User: The target is a MerR family transcriptional regulator from Actinomycetes.

Target sequence: MLSIGEFARLAGVSVRMLRHYDRLGLLRPERVDLHSGYRRYAAAQLERANQLVALKDLGFTLEQVGVLLDDGVDAAARD

Starting antibody Fv: VH: EVQLVESGGGLVQPKGSLKLSCAASGFTFSDHIMNWVRQAPGKGLEWVARILNKKYSYVTYYADSVKDRFTISRDDSQSMLYLQMNNLKTEDTAMYYCVRSGFAYWGQGTSVTVSS VL: DIQMTQSPASLSASVGETVTITCRASGNAVFLVAWFQQKQGKSPQLLVYNANKLLDGVPSRFSGSGSGTQYSLKINSLQPEDFGSYYCQHRSLNTITFGGGTKLEIK

Folding the sequences together gives this model.
């Protein structure tokens, strides 16, 4: 599990942007400590962060990025 | 199990109309963007239309070749996808597939033949 | 709209050979690329999504690769059941584009 700072560094995004992605439901931390509020990310989530960045770099809005990511392969295999 | 079953295909004359249906089961239909894809005999795949789900206000998109002639719609309460085809042309002759977001699940297709 | 130029249009190979099918995108397709197999008389079947992710249940001899404008599907150690047509796909917000297809014949 990675801290928000460690994850931001590996994904090449700011901590502020990760909090924004969390608020929008685009990339939520795998765990949030209820007492401390620390956000924790799995290394596997770097792939979704890279996809977010790639779509943003093409000029899509965050709303459009949400559609494109939701249009992917069904979560049935992930659940 | 996820199932998509198309119906409503058949033989129709040019400038005619036909409405295709797709019955969905085995998943939460309202969570998915839905598509129609067609394949002319002996030819490749051609995307026709898509309709976003309720989360994205049911926005629709069409291939240029069918725009203004075809209308995609859905009924989430019945888990049904539809394709209204108007002013049909011989080049619309194809197998029509109902396809769920992610493109992992396809129906068996329903055949449409537009011929004089 | 991004166009996908698929090559070759047809391909003949022997069982056990390795083949590669390519798609060139007219613009940056990033990870929004998929590959399908279609056996005669059947619906298409997804093999690879997000450019390089193998769908569960697809044999590991299939692999996808590429970025930007160049994408490939590789089939190692061809088997008799791999005969059929193959299509690449790009998906965008408002359009889905398929390559022209590759008919793979096994000797």
């Amino acid at each position: 599990m990675l801290s928000i700072g460690e994850f931001a560094r590996l994904a090449g995004v700011s901590v502020r942007m990760l909090r924004h992605y969390d608020r929008l439901g685009l990339l939520r931390p795998e765990r949030v400590d209820l007492h401390s509020g620390y956000r924790r990310y799995a290394a596997a989530q770097l792939e979704r962060a890279n996809q977010l960045v790639a779509l943003k770099d093409l000029g899509f809005t965050l709303e459009q990025v949400g559609v494109l990511l939701d249009d992917g392969v069904d979560a049935a295999a992930r659940d | 199990e996820v199932q998509l079953v198309e119906s409503g295909g058949g033989l129709v004359q040019p400038k005619g109309s036909l409405k295709l249906s797709c019955a969905a089961s085995g998943f939460t239909f309202s969570d998915h963007i839905m598509n129609w894809v067609r394949q002319a005999p002996g030819k490749g795949l051609e995307w026709v239309a898509r309709i976003l789900n309720k989360k994205y206000s049911y926005v629709t998109y069409y291939a240029d070749s069918v725009k203004d002639r075809f209308t995609i719609s859905r009924d989430d309460s019945q888990s049904m996808l539809y394709l209204q085809m108007n002013n049909l042309k011989t080049e619309d002759t194809a197998m029509y597939y109902c396809v769920r977001s992610g493109f992992a699940y396809w129906g068996q297709g329903t055949s449409v033949t537009v011929s004089s | 709209d991004i166009q996908m130029t698929q090559s070759p249009a047809s391909l003949s190979a022997s069982v056990g050979e390795t083949v590669t099918i390519t798609c060139r995108a007219s613009g940056n397709a990033v990870f929004l690329v998929a590959w399908f197999q279609q056996k005669q008389g059947k619906s298409p079947q997804l093999l690879v999504y997000n450019a390089n992710k193998l769908l569960d249940g697809v044999p590991s001899r299939f692999s996808g690769s590429g970025s930007g404008t160049q994408y490939s599907l590789k089939i190692n150690s061809l088997q008799p059941e791999d005969f059929g047509s193959y299509y690449c796909q790009h998906r965008s917000l408002n359009t889905i584009t398929f390559g022209g297809g590759t008919k793979l014949e096994i000797k």

Model: Every structure and effect described here is a computational prediction, not a measurement.

User: With each chain numbered sequentially, what do heavy-chain S101->K and light-chain K53->Y do?

Model: Predicted binding is reduced. The new lysine forms a salt bridge with target D74, while the tyrosine replaces a salt bridge to target E47 with a hydrogen bond and packing. That loss may outweigh the gain.

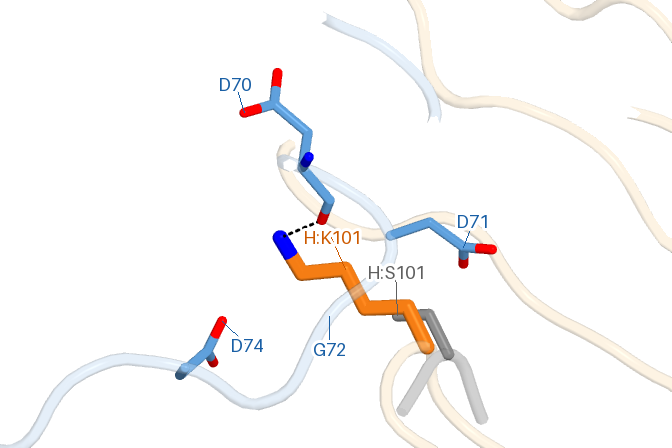
Heavy-chain S101->K near target D70, D71 and D74, with the old side chain gray, the new one orange and target residues blue. Here and below, any dashes link polar atoms that lie close in one sampled model; a bond that most other predictions lack is treated as absent in the text.

User: What about heavy-chain Y56->R with light-chain R91->K?

Model: The pair is predicted to weaken binding greatly. The new arginine pairs with target D70, but heavy-chain K55 loses its own salt bridge there. Light-chain K91 still pairs with target D71, yet lacks arginine's hydrogen bond to the target L68 backbone.

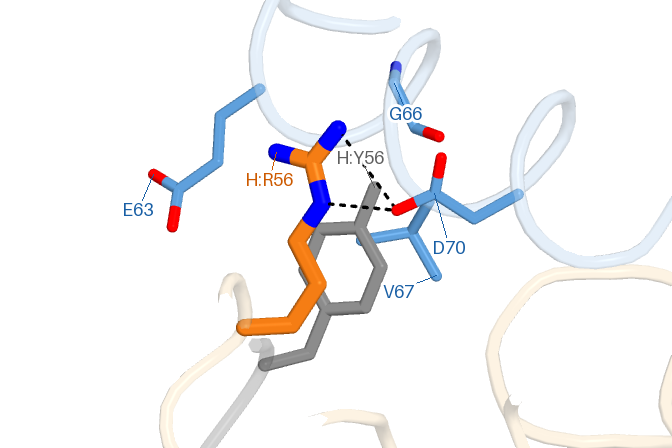
Heavy-chain Y56->R beside target G66, V67 and D70.

User: How does heavy-chain I33->F fare with light-chain V30->L and L32->F?

Model: This round is predicted to destabilize the complex. Heavy-chain F33 spreads from target D71 onto V67 and D70, and light-chain F32 rests against target L55 and L68. However, light-chain position 30 shifts from target L58 to F60, and light-chain N28 and F31 lose their packing. The added bulk may displace this loop.

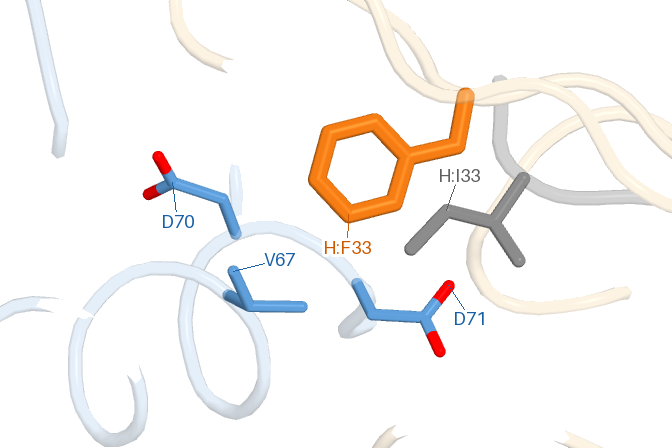
Heavy-chain I33->F with target V67, D70 and D71.

User: And heavy-chain Y56->S plus light-chain R91->E?

Model: Predicted binding is sharply reduced, and no reliable binding arrangement emerges. Serine removes the ring that covered target V67 and D70, while glutamate probably repels target D71, the arginine's former partner.

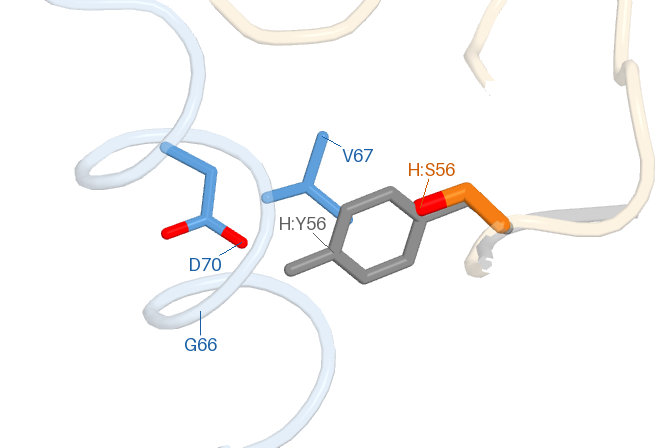
Heavy-chain Y56->S overlaid on the earlier pose, near target G66, V67 and D70.

User: What happens with heavy-chain R50->D, R100->K and G102->I?

Model: They are predicted to be very damaging, leaving the pose uncertain. Aspartate reverses a charge that paired with target D71, and isoleucine may disturb glycine's backbone hydrogen bond to the same residue.

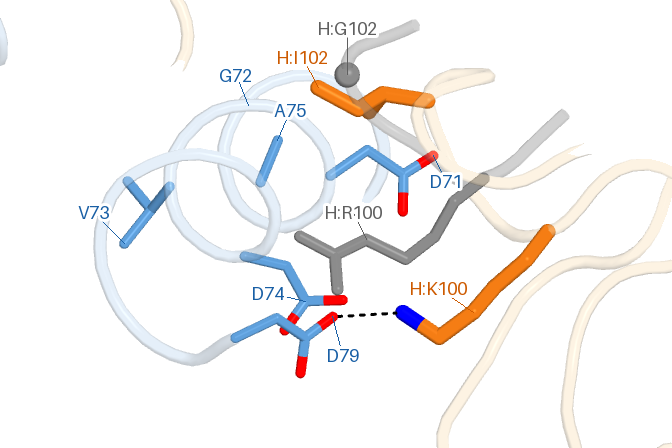
Heavy-chain G102->I and R100->K with target D71, D74 and D79.

User: How about heavy-chain R100->I with light-chain V30->W and F31->T?

Model: Predicted binding is again greatly reduced, with no dependable placement. Tryptophan may be too large where valine met target L58, and threonine probably cannot replace the ring against target Q51 and L55. The original arginine has no stable target contact to explain its part.

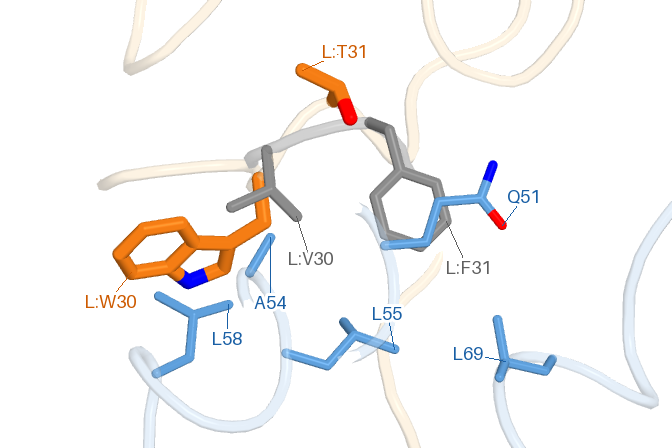
Light-chain V30->W and F31->T overlaid on the earlier pose, near target Q51, L55 and L58.

User: What do light-chain F31->L, L32->Y and K53->T do?

Model: They are predicted to destabilize the complex substantially. The new leucine contacts target F60 and L68 rather than Q51 and L55, and the tyrosine also meets target L68. Packing against target L58 disappears, and threonine gives up the salt bridge to target E47.

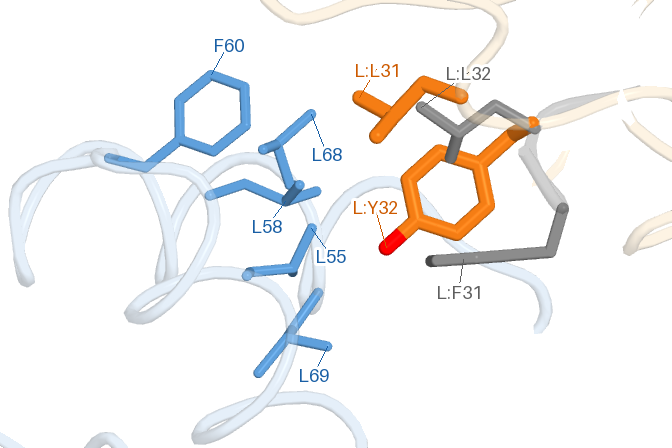
Light-chain F31->L and L32->Y near target L55, F60 and L68, with the old binder overlaid on the new pose.

User: And heavy-chain R100->A and G102->Y with light-chain N28->F?

Model: This combination is predicted to weaken binding markedly. Tyrosine lies against target D71, G72 and V73 but loses glycine's backbone hydrogen bond, while phenylalanine drops asparagine's contact with target L58. The extra packing apparently does not compensate.

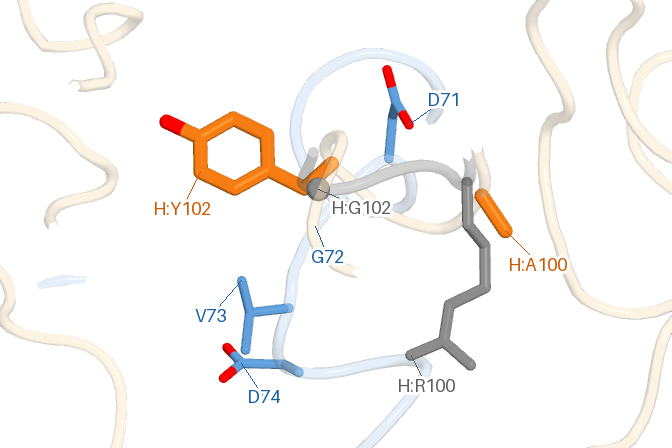
Heavy-chain G102->Y and R100->A beside target D71 through D74.

User: What about light-chain V30->P and R91->N?

Model: Predicted binding is strongly reduced. Proline keeps the contact with target L58, so asparagine is the likelier cause. Short and neutral, it hydrogen-bonds to target D71 but loses both the salt bridge there and the bond to the target L68 backbone.

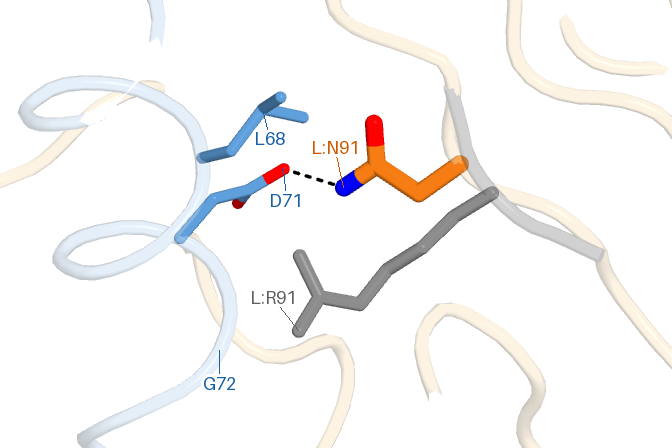
Light-chain R91->N with target L68, D71 and G72.

User: How do heavy-chain I33->R and Y56->F fare?

Model: Predicted binding is improved, and this design replaces the starting one as the current lead. Where isoleucine only touched target D71, arginine forms salt bridges with target D71 and D74. Phenylalanine keeps the ring packing but gives up two hydrogen bonds. Matching the acidic cluster plausibly drives the gain, although neither mutation appears alone.

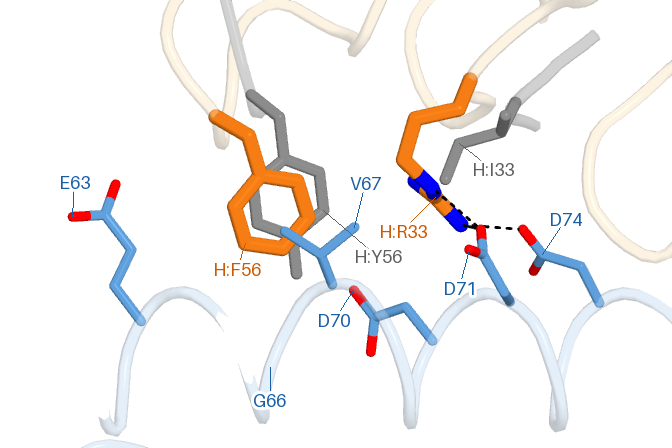
Heavy-chain Y56->F and I33->R among target V67, D70, D71 and D74.

User: From there, what about heavy-chain F56->Y and R100->S with light-chain Y49->F?

Model: The set is predicted to be highly damaging. Tyrosine regains its hydrogen bonds, and light-chain F49 stays against target A75 and A76. In the current lead, however, heavy-chain R100 forms a salt bridge with target D79, and its loss may explain the decline.

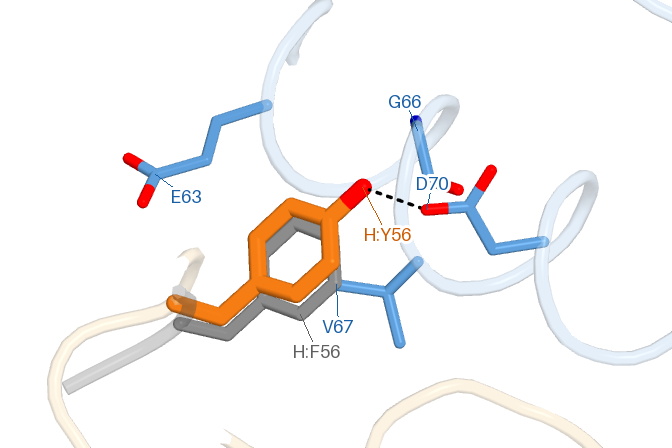
Heavy-chain F56->Y beside target G66, V67 and D70.

User: And heavy-chain S101->E with light-chain L55->V and L93->I?

Model: They are predicted to weaken binding severely. Isoleucine adds packing on target F60 and L68, and valine only grazes the target. Glutamate replaces serine's hydrogen bond with a negative charge near target D71 and D74, probably causing repulsion, and heavy-chain R33 loses its bridge to target D74.

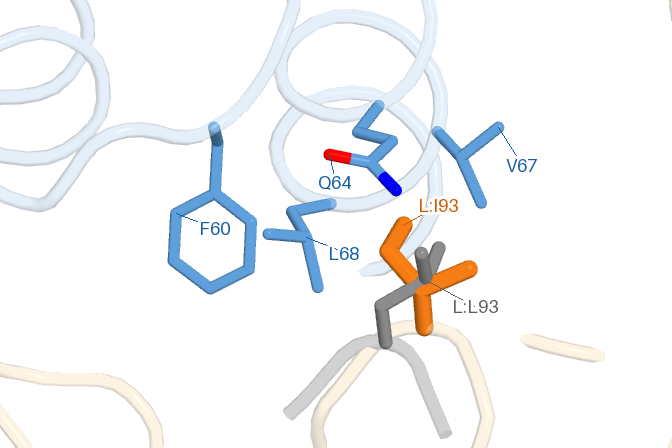
Light-chain L93->I with target F60, Q64, V67 and L68.

User: What follows from heavy-chain R33->F and S101->R with light-chain S92->T?

Model: Predicted binding is greatly reduced. Phenylalanine forfeits the salt bridges to target D71 and D74, and the new arginine bonds to the target D70 backbone where serine engaged target D74. Threonine makes little contact, so the lost polar interactions seem the likelier cause.

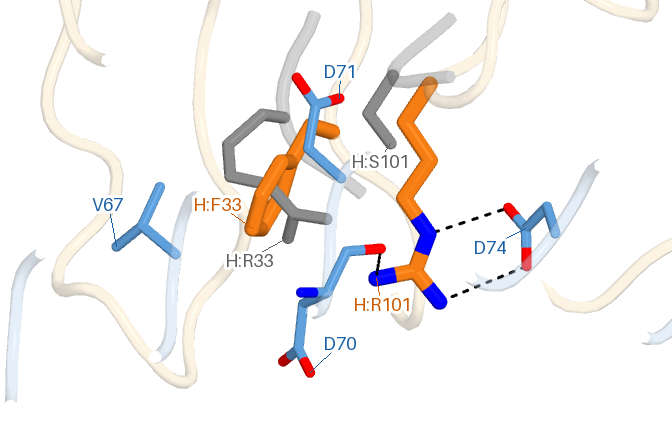
Heavy-chain R33->F and S101->R near target D70, D71 and D74.

User: How about heavy-chain R100->K and light-chain L55->V?

Model: This round is predicted to destabilize the complex considerably. Lysine keeps the charge but loses the salt bridge to target D79, perhaps because its reach is shorter. Valine gives up only a marginal contact with target A75.

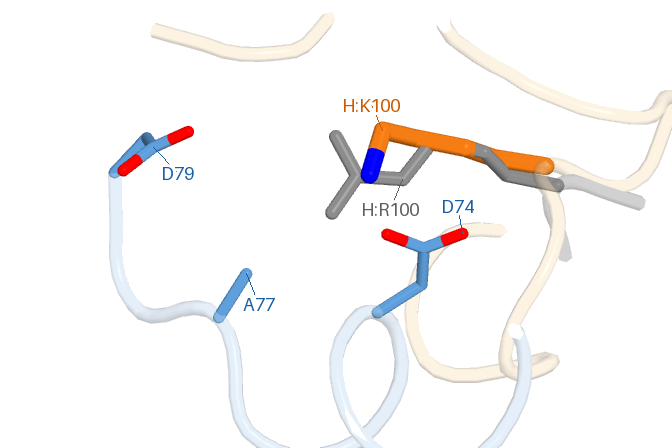
Heavy-chain R100->K with target D74, A77 and D79.

User: What does heavy-chain F56->Y do with light-chain K53->H and L55->R?

Model: Together they are predicted to strengthen binding, and all three enter the current lead. Tyrosine restores hydrogen bonds to target D70 and the target G66 backbone, this time with heavy-chain R100 intact. Histidine holds target E47 through a hydrogen bond instead of a salt bridge, and the new arginine has no lasting target contact. The tyrosine hydroxyl may help, but its contribution is not isolated.

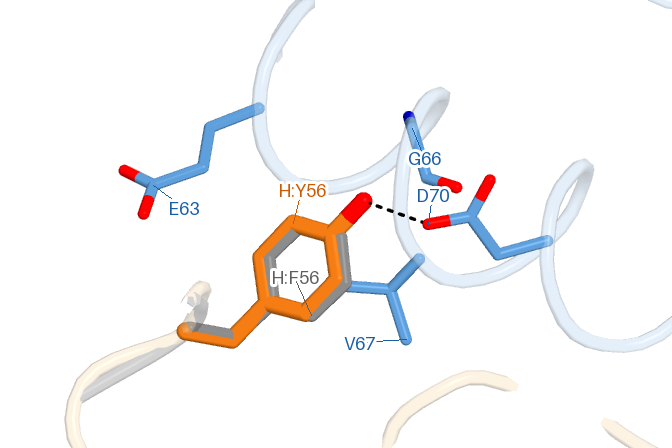
Heavy-chain F56->Y near target E63, G66, V67 and D70.

User: And heavy-chain R50->I with K55->Y?

Model: Predicted binding is sharply reduced. The salt bridges to target D71 and D70 vanish, and neither replacement finds a stable partner. Heavy-chain L52 also leaves target V67, suggesting that these charges help seat the loop.

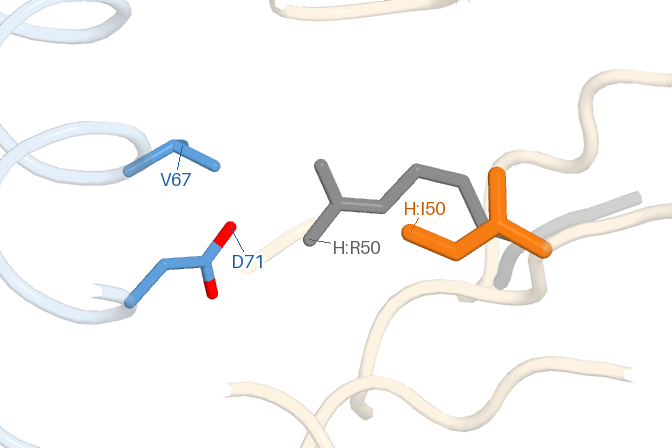
Heavy-chain R50->I beside target V67 and D71.

User: What about heavy-chain Y56->G and light-chain Y49->T?

Model: They are predicted to be very damaging, and the binder cannot be placed reliably. Both aromatic rings go, probably taking with them the packing around target V67 and D70 and against target A75 and A76.

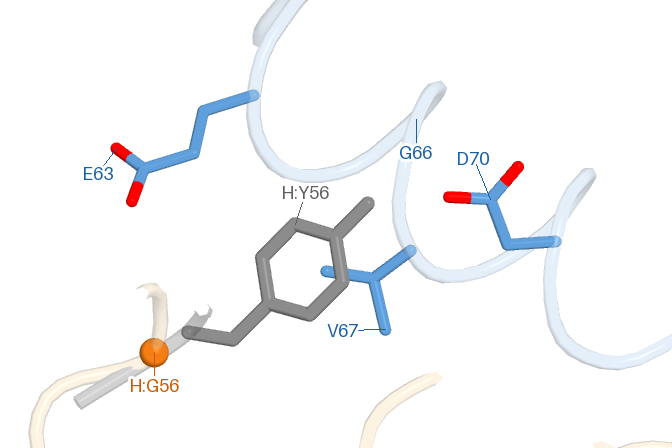
Heavy-chain Y56->G with target E63, G66, V67 and D70.

User: Which design comes out best overall?

Model: It is the current lead, carrying heavy-chain I33->R and light-chain K53->H and L55->R, with heavy-chain Y56 restored. Its modelled interface is confident, and predicted binding is improved over the start.

Final design: VH: EVQLVESGGGLVQPKGSLKLSCAASGFTFSDHRMNWVRQAPGKGLEWVARILNKKYSYVTYYADSVKDRFTISRDDSQSMLYLQMNNLKTEDTAMYYCVRSGFAYWGQGTSVTVSS VL: DIQMTQSPASLSASVGETVTITCRASGNAVFLVAWFQQKQGKSPQLLVYNANHLRDGVPSRFSGSGSGTQYSLKINSLQPEDFGSYYCQHRSLNTITFGGGTKLEIK

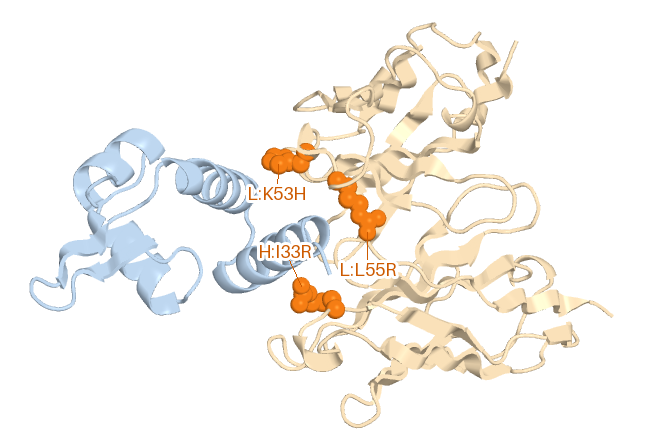
The whole final complex, with the target pale blue, the binder pale orange and side chains that differ from the start as orange spheres.

User: What does this target want from a binder?

Model: The predictions favor positive side chains facing its aspartates: heavy-chain R33 at target D71 and D74, heavy-chain R50 at target D71, heavy-chain K55 at target D70 and heavy-chain R100 at target D79. Light-chain R91 is favored too, bonding to the target L68 backbone.

They also favor an aromatic ring at heavy-chain 56, small residues at heavy-chain 101 and 102, and a polar partner for target E47 at light-chain 53. Light-chain V30, F31, L32 and L93 supply hydrophobic packing around target L55, L58 and V67.

The predictions argue against acids near the aspartate cluster, extra bulk at light-chain 30 to 32, and even lysine in place of heavy-chain R100 or light-chain R91. Because every round combines mutations, these preferences at single positions remain inferences.